The starting design is a nanobody that lays all three CDRs against a bacterial DUF2442 domain-containing protein, covering a stretch of strand and the neighbouring loops.

Target sequence: MPGIVTLAAEVTNVSMHCFWLLLGDEELAVPFAAFPWFKSATIEQLSNVERPSENHLYWPQLDMDLSIESIRKPENFPLISRAVDG

Starting nanobody: QVQLQESGGGLVQPGGSLRLSCAASGFTFSNNIMYWVRQAPEKGLEWVSTIDQFGDITYYKDSVKGRFTVSRDNAKNTLYLQMNSLKPEDAAQYYCAKGLFSYGYNPYDEDEPYYRGQGTQVTVSS

Here is the predicted structure of the unmutated complex.
């Protein structure tokens, strides 16, 4: 994996509804409905992702810090759940 | 470097009003959920209010509901707290804050570090 000193994270697929992350041996969908600021990102911005720690993703070109747990279990994060309902 | 600078505090009589402002720089303000927290003497840091990145969804501690209103102006990188019907128990140093995560952070989960400014003092007394 091309990560420098961080954990593996890679954008593997983009569709109209979501993009996909590969996090070591786990693949997660990140729906644009719940994470709308990614929807207008360029491929360069979106694919440039870092994983500074086990639960932390960072997109330097978007200045976006996201917890991996919020992607896995958005129902435990009330503001994410409410954005999806809207 | 995340920078948050609170202002607008002061001395007010019970029942009075204050409007706090928080100027943000060093990060993309419009990507971030923002918080107001406060610290009174002999108390720990207390969550007051949360606002989503769009300004559409707000949450309040029960004791301030109906009296406080959080808002934001993303064009000016500024967070606001309108405080009405102030009570002596509202006296505290008020801080605007952000979590480590831009989105999906729960302010009740104190496992994550967060950023706050120097604060602005609110004093309620006759």
């Amino acid at each position: 994996m091309p990560g420098i000193v961080t954990l593996a994270a890679e954008v593997t697929n983009v569709s109209m509804h979501c993009f996909w992350l590969l996090l070591g041996d786990e693949e997660l969908a990140v729906p644009f409905a719940a994470f709308p600021w990614f929807k207008s990102a360029t491929i360069e911005q979106l694919s440039n992702v870092e994983r500074p720690s086990e639960n932390h993703l960072y997109w330097p070109q978007l200045d976006m810090d996201l917890s991996i747990e919020s992607i896995r279990k958005p129902e435990n994060f009330p503001l994410i759940s409410r954005a999806v309902d809207g | 470097q995340v920078q948050l600078q609170e202002s607008g505090g002061g001395l007010v009589q019970p029942g009075g009003s204050l409007r706090l402002s928080c100027a943000a720089s060093g990060f993309t303000f419009s990507n971030n959920i923002m918080y107001w927290v406060r610290q009174a003497p002999e108390k720990g840091l207390e969550w007051v209010s949360t606002i989503d990145q769009f300004g559409d969804i707000t949450y309040y501690k029960d004791s301030v509901k109906g009296r406080f209103t959080v808002s934001r102006d993303n064009a000016k990188n500024t967070l606001y707290l309108q405080m009405n019907s102030l009570k002596p128990e509202d006296a505290a140093q008020y801080y605007c804050a952000k979590g480590l995560f831009s989105y999906g952070y729960n302010p009740y989960d104190e496992d994550e570090p967060y950023y706050r400014g120097q604060g602005t003092q609110v004093t309620v007394s006759s």

In CDR1, Thr28 hydrogen-bonds to target Asp63, and Asn31 to the backbone of target Leu62. In CDR3, Ser102 pairs backbone to backbone with target Asp65, flanked by the rings of Phe101 and Tyr103. Ile33, Ile57 and Tyr59 gather around target Leu79. Residues belong to the binder unless marked as the target's, and numbering is sequential along each chain, with no antibody scheme.

Every complex here is a model, and every binding outcome is predicted from those models rather than measured. Each mutant is built on the running best and compared with it.

## Mutant 1: positions 33 and 102

Ile33Val shortens a side chain resting on target Leu79, and Ser102Asp puts a charge on the residue bonded to target Asp65. The mutant ranks far lower, with no reliable pose. Repulsion from target Asp63 and Asp65 is plausible, though lost packing at position 33 could also contribute.

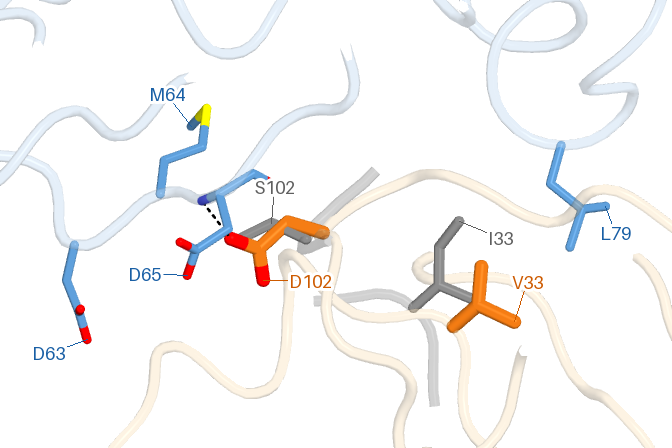
Ile33Val and Ser102Asp with target Asp63, Met64, Asp65 and Leu79, showing old side chains in gray, new ones in orange and target residues in blue. In every panel, a dashed line is a polar contact in that particular model; the description keeps to bonds found in a majority of the models.

## Mutant 2: positions 102 and 103

Ser102Asn lengthens the partner of target Asp65, while Tyr103His changes the ring touching target Phe35, Trp37, Leu66 and Ile80. The ranking is essentially unchanged, so the starting design stays. In a shifted pose, Asn102 keeps the serine's hydrogen bonds and reaches target Met64. His103 bonds to target Ser67 and touches target Leu66, Ser70 and Phe77, so new contacts may roughly offset lost ones.

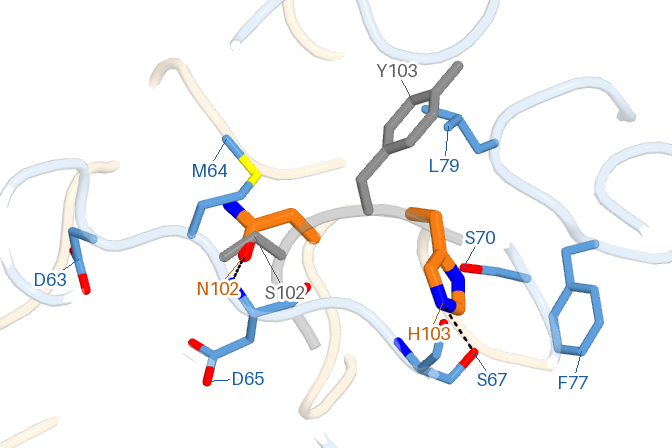
Ser102Asn and Tyr103His with target Met64, Asp65, Ser67, Ser70 and Phe77.

## Mutant 3: position 102

Ser102Gly removes the side chain from the residue paired with target Asp65. This ranks lower and gives no dependable pose. Glycine can still form backbone bonds, so the cost probably comes from the missing hydroxyl or a floppier loop.

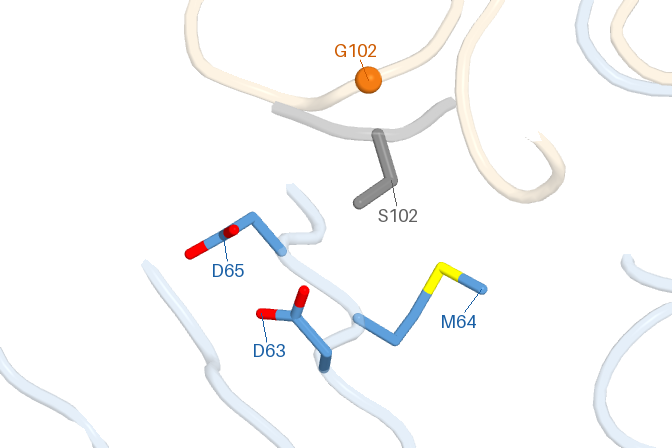
Ser102Gly with target Asp63, Met64 and Asp65.

## Mutant 4: positions 101 and 102

Phe101Tyr adds a hydroxyl to the ring lying on target His56, Asp65, Leu66 and Ser67, and Ser102Asn again alters the partner of target Asp65. Together they rank far lower. No trustworthy pose emerges, so contacts cannot explain why this pairing fares so differently from mutant 2.

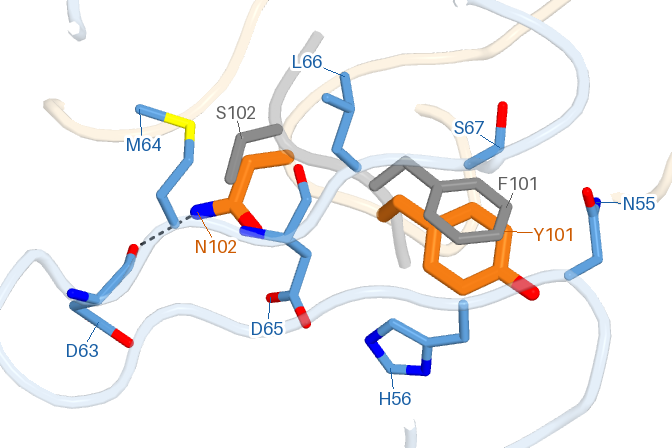
Phe101Tyr and Ser102Asn with target His56, Asp65, Leu66 and Ser67.

## Mutant 5: position 27

Phe27Asn swaps a ring that only grazes target Asp63 for a small amide. It ranks far lower, and the binder's placement becomes uncertain. So faint a contact hardly explains the drop; the phenylalanine may instead support the shape of CDR1.

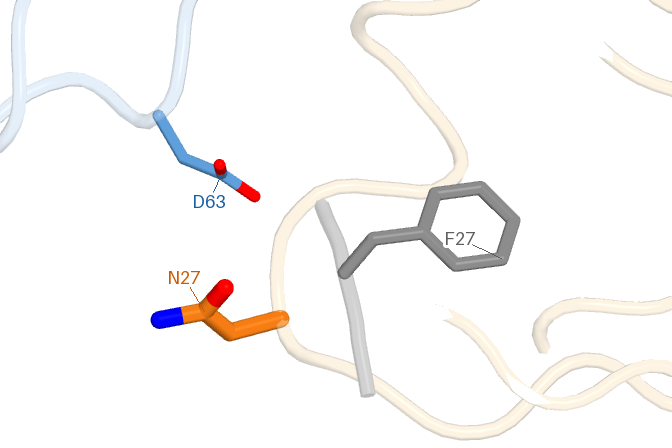
Phe27Asn laid onto the earlier design's pose, with target Asp63.

## Mutant 6: positions 33, 54 and 102

Ile33Leu reshapes a contact with target Leu79, Phe54Tyr extends a ring that brushes target Pro36, and Ser102Tyr enlarges the partner of target Asp65. The result ranks far lower, without a settled pose. Tyrosine might crowd the backbone pairing at 102, but the three effects cannot be separated.

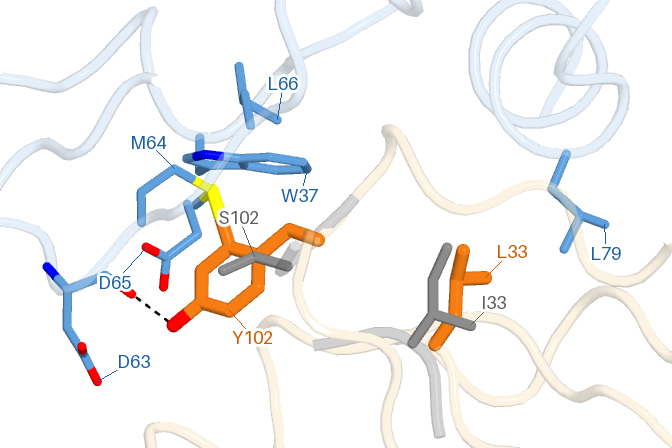
Ile33Leu and Ser102Tyr with target Trp37, Met64, Asp65 and Leu79.

## Mutant 7: positions 28, 53 and 54

Thr28His replaces a hydrogen-bond partner of target Asp63, while Gln53Ile and Phe54Tyr alter light contacts with target Trp37 and Pro36, respectively. This combination ranks lower. There is no reliable pose to inspect, so loss of the threonine hydroxyl is only a candidate explanation.

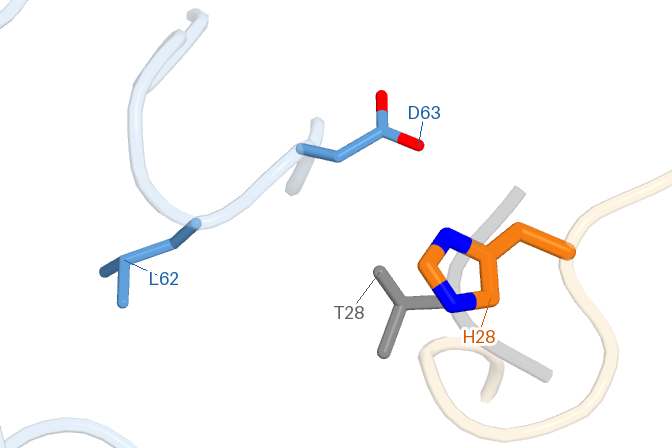
Thr28His with target Leu62 and Asp63.

## Mutant 8: positions 101 and 105

Phe101Tyr revisits the ring on target His56, Asp65, Leu66 and Ser67, now with Tyr105Asp at a residue that skims target Phe77. The pair ranks higher, and both replacements enter the running best. Tyr101 touches the same residues as before and Asp105 remains peripheral, so contacts do not explain the gain. Comparison with mutant 4 suggests that the fate of Tyr101 depends on what accompanies it.

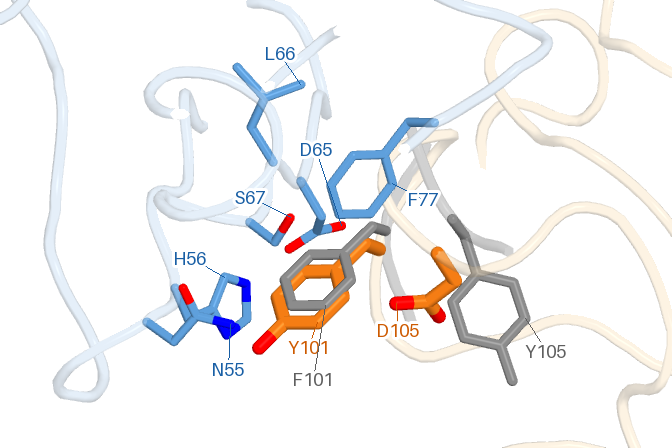
Phe101Tyr and Tyr105Asp with target His56, Asp65, Leu66, Ser67 and Phe77.

## Mutant 9: positions 32, 53 and 102

Asn32Lys changes a residue with no lasting target contact, Gln53Pro one now resting on target Trp37, and Ser102Asn the partner of target Asp65. This mutant ranks higher, and all three are carried forward.

Lys32 forms a salt bridge with target Asp63 and bonds to its backbone. Pro53 stays on target Trp37, while Asn102 loses the serine's hydrogen bonds and only brushes the target. The pose shifts: Tyr103 bonds to target His56 and Thr50 meets target Leu79, but Leu100 leaves target His56. A positive charge beside the acidic strand is an attractive explanation, and proline may stiffen CDR2, though neither is tested alone.

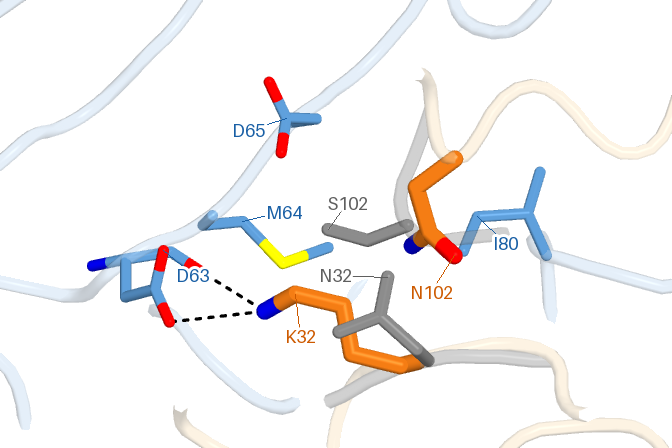
Asn32Lys and Ser102Asn with target Asp63, Met64, Asp65 and Ile80.

## Mutant 10: positions 27, 54 and 103

Phe27Trp enlarges the ring near target Asp63, and Phe54Pro removes one now lying on target Pro36, Trp37 and Arg82. Tyr103Leu replaces a residue that bonds to target His56 and touches target Leu66 and Ser67. The trio ranks far lower.

In the shifted pose, Trp27 remains marginal, Pro54 makes no lasting contact, and Leu103 settles on target Phe35, Trp37, Leu66 and Ile80. Asp56 also loses its salt bridge to target Arg82. A loosened CDR2 and the missing tyrosine hydrogen bond could both contribute.

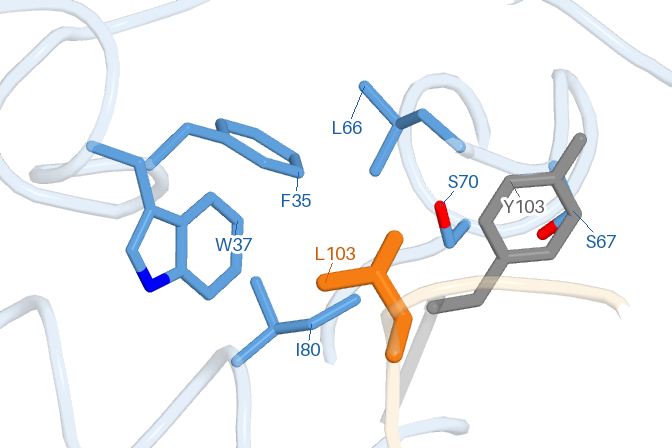
Tyr103Leu, with the old binder laid onto the new pose, beside target Phe35, Trp37, Leu66 and Ile80.

## Mutant 11: positions 28 and 53

Thr28Pro changes a residue whose backbone bonds to target Asp63, and Pro53Leu changes the contact with target Trp37. They rank far lower, leaving the pose unresolved. Proline has no backbone NH to donate, which may break the bond at 28, and leucine may fit poorly against the tryptophan.

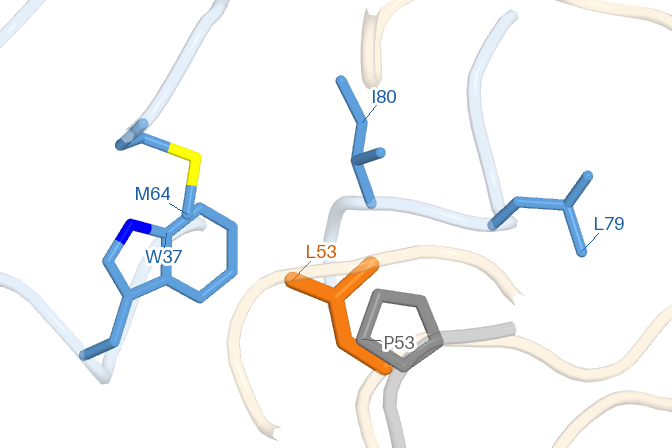
Pro53Leu with target Trp37, Met64, Leu79 and Ile80.

## Mutant 12: positions 51, 53 and 101

Ile51Val trims a residue at the edge of target Leu79, Pro53Asn makes the contact with target Trp37 polar, and Tyr101Thr removes the ring on target His56. The design ranks far lower and cannot be placed reliably. Weaker packing against those two target rings is a reasonable guess.

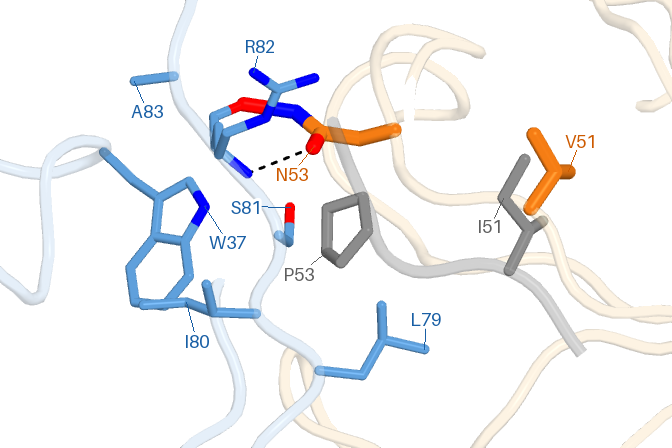
Ile51Val and Pro53Asn with target Trp37, Leu79, Ile80 and Arg82.

## Mutant 13: position 52

Asp52Asn neutralizes a side chain lying against target Leu79. It ranks higher and becomes the running best. Asn52 keeps that contact, and over in CDR3 the backbone of Asn102 gains a hydrogen bond to target Asp65. Here the credit belongs to a single replacement, probably because a neutral amide is cheaper than a carboxylate to shield from water beside a leucine.

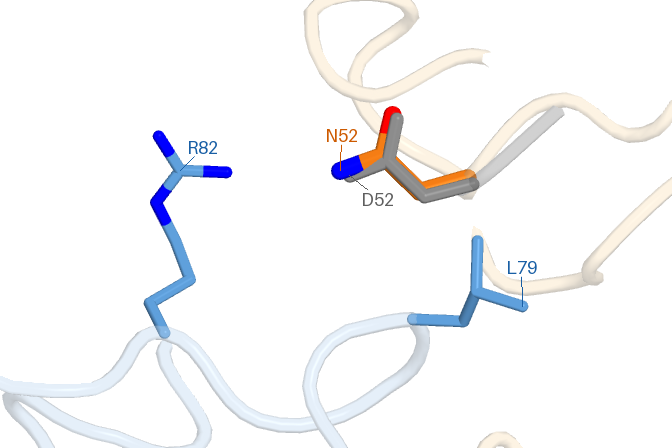
Asp52Asn with target Leu79 and Arg82.

## Mutant 14: positions 102 and 107

Asn102Lys changes a residue that bonds to target Asp65 and touches target Ile80, while Pro107Asp changes one that just reaches target Leu79. This pair ranks lower. Neither new residue holds a target contact, Tyr103 loses its bond to target His56, and Asp105 leaves target Phe77. Despite its complementary charge, lysine may be too long here, or losing proline may loosen CDR3.

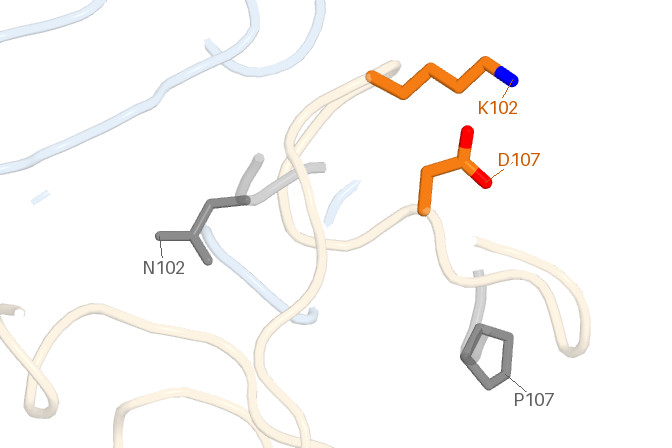
Asn102Lys and Pro107Asp, with the old binder laid onto the new pose and no target residue close enough to draw.

## Mutant 15: position 54

Phe54His puts a smaller, more polar ring where phenylalanine covers target Pro36, Trp37 and Arg82. The mutant ranks lower. His54 retains only the arginine contact, Ile33 lets go of target Ile80, and Asn102 loses its hold on target Asp65. The hydrophobic ring seems to suit the proline and tryptophan surface, and may steady the wider interface.

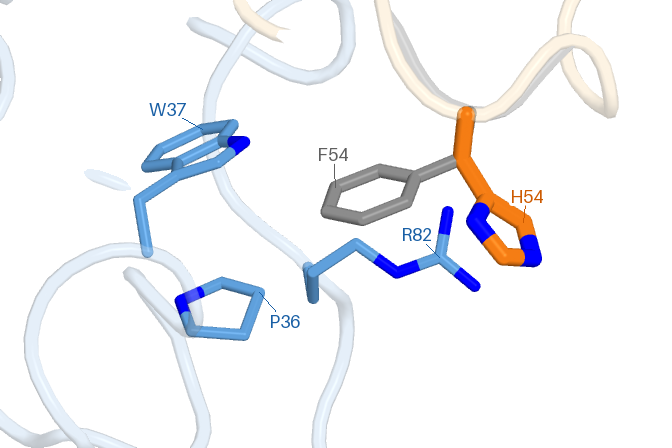
Phe54His with target Pro36, Trp37 and Arg82.

## Mutant 16: positions 33, 59 and 102

Ile33Tyr enlarges a residue on target Leu79 and Ile80, Tyr59Leu removes a ring from target Leu79, and Asn102Arg lengthens the residue on target Asp65 and Ile80. The combination ranks far lower, with no convincing pose. Crowding by tyrosine or arginine is possible, as is lost packing at 59.

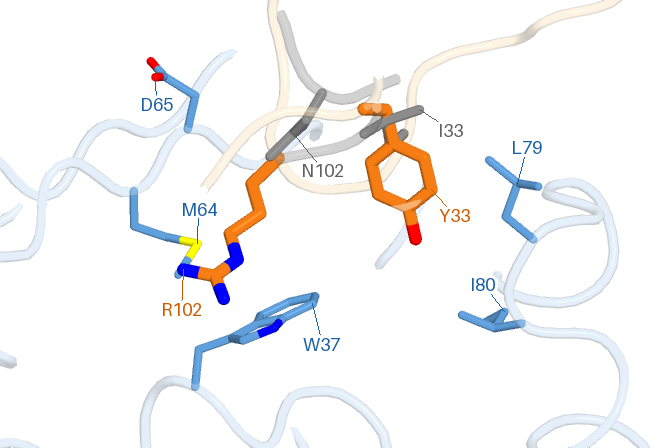
Ile33Tyr and Asn102Arg with target Trp37, Met64, Asp65, Leu79 and Ile80.

## The overall best

Mutant 13 is the best design and ranks far higher than the start in predicted binding. It carries Asn32Lys, Asp52Asn, Gln53Pro, Phe101Tyr, Ser102Asn and Tyr105Asp.

Final sequence: QVQLQESGGGLVQPGGSLRLSCAASGFTFSNKIMYWVRQAPEKGLEWVSTINPFGDITYYKDSVKGRFTVSRDNAKNTLYLQMNSLKPEDAAQYYCAKGLYNYGDNPYDEDEPYYRGQGTQVTVSS

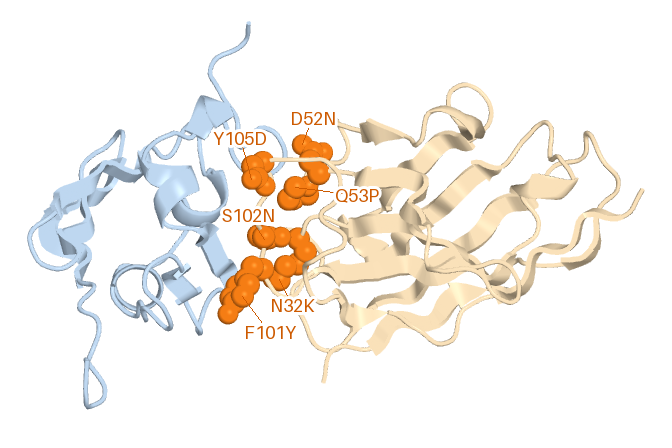
The whole final complex, with the target in pale blue, the binder in pale orange and side chains that differ from the start as orange spheres.

## What this target wants

Along the target's acidic strand, the predictions favor hydrogen-bond donors and a well-placed positive charge: Thr28, Asn31 and Lys32 around target Asp63, and the backbone of residue 102 on target Asp65. Serine or, in some combinations, asparagine suits 102. Glycine ranks lower there, as do mutants carrying aspartate, tyrosine, lysine or arginine alongside other replacements.

On the hydrophobic patches, the models favor neutral, close-fitting side chains. Ile33, Thr50, Asn52 and Tyr59 surround target Leu79, whose backbone pairs with Gly104, while Pro53 and Phe54 cover target Trp37. Elsewhere, the rings of Tyr101 and Tyr103 meet target His56, and the binder's Asp56 forms a salt bridge with target Arg82.

The single replacements argue against a negative charge at 52, histidine at 54 and trading the ring at 27 for a small amide, even though that ring scarcely meets the target. Combinations need their own evaluation: Tyr101 with Asn102 ranks far lower on the starting design, yet both belong to the design with the best predicted binding.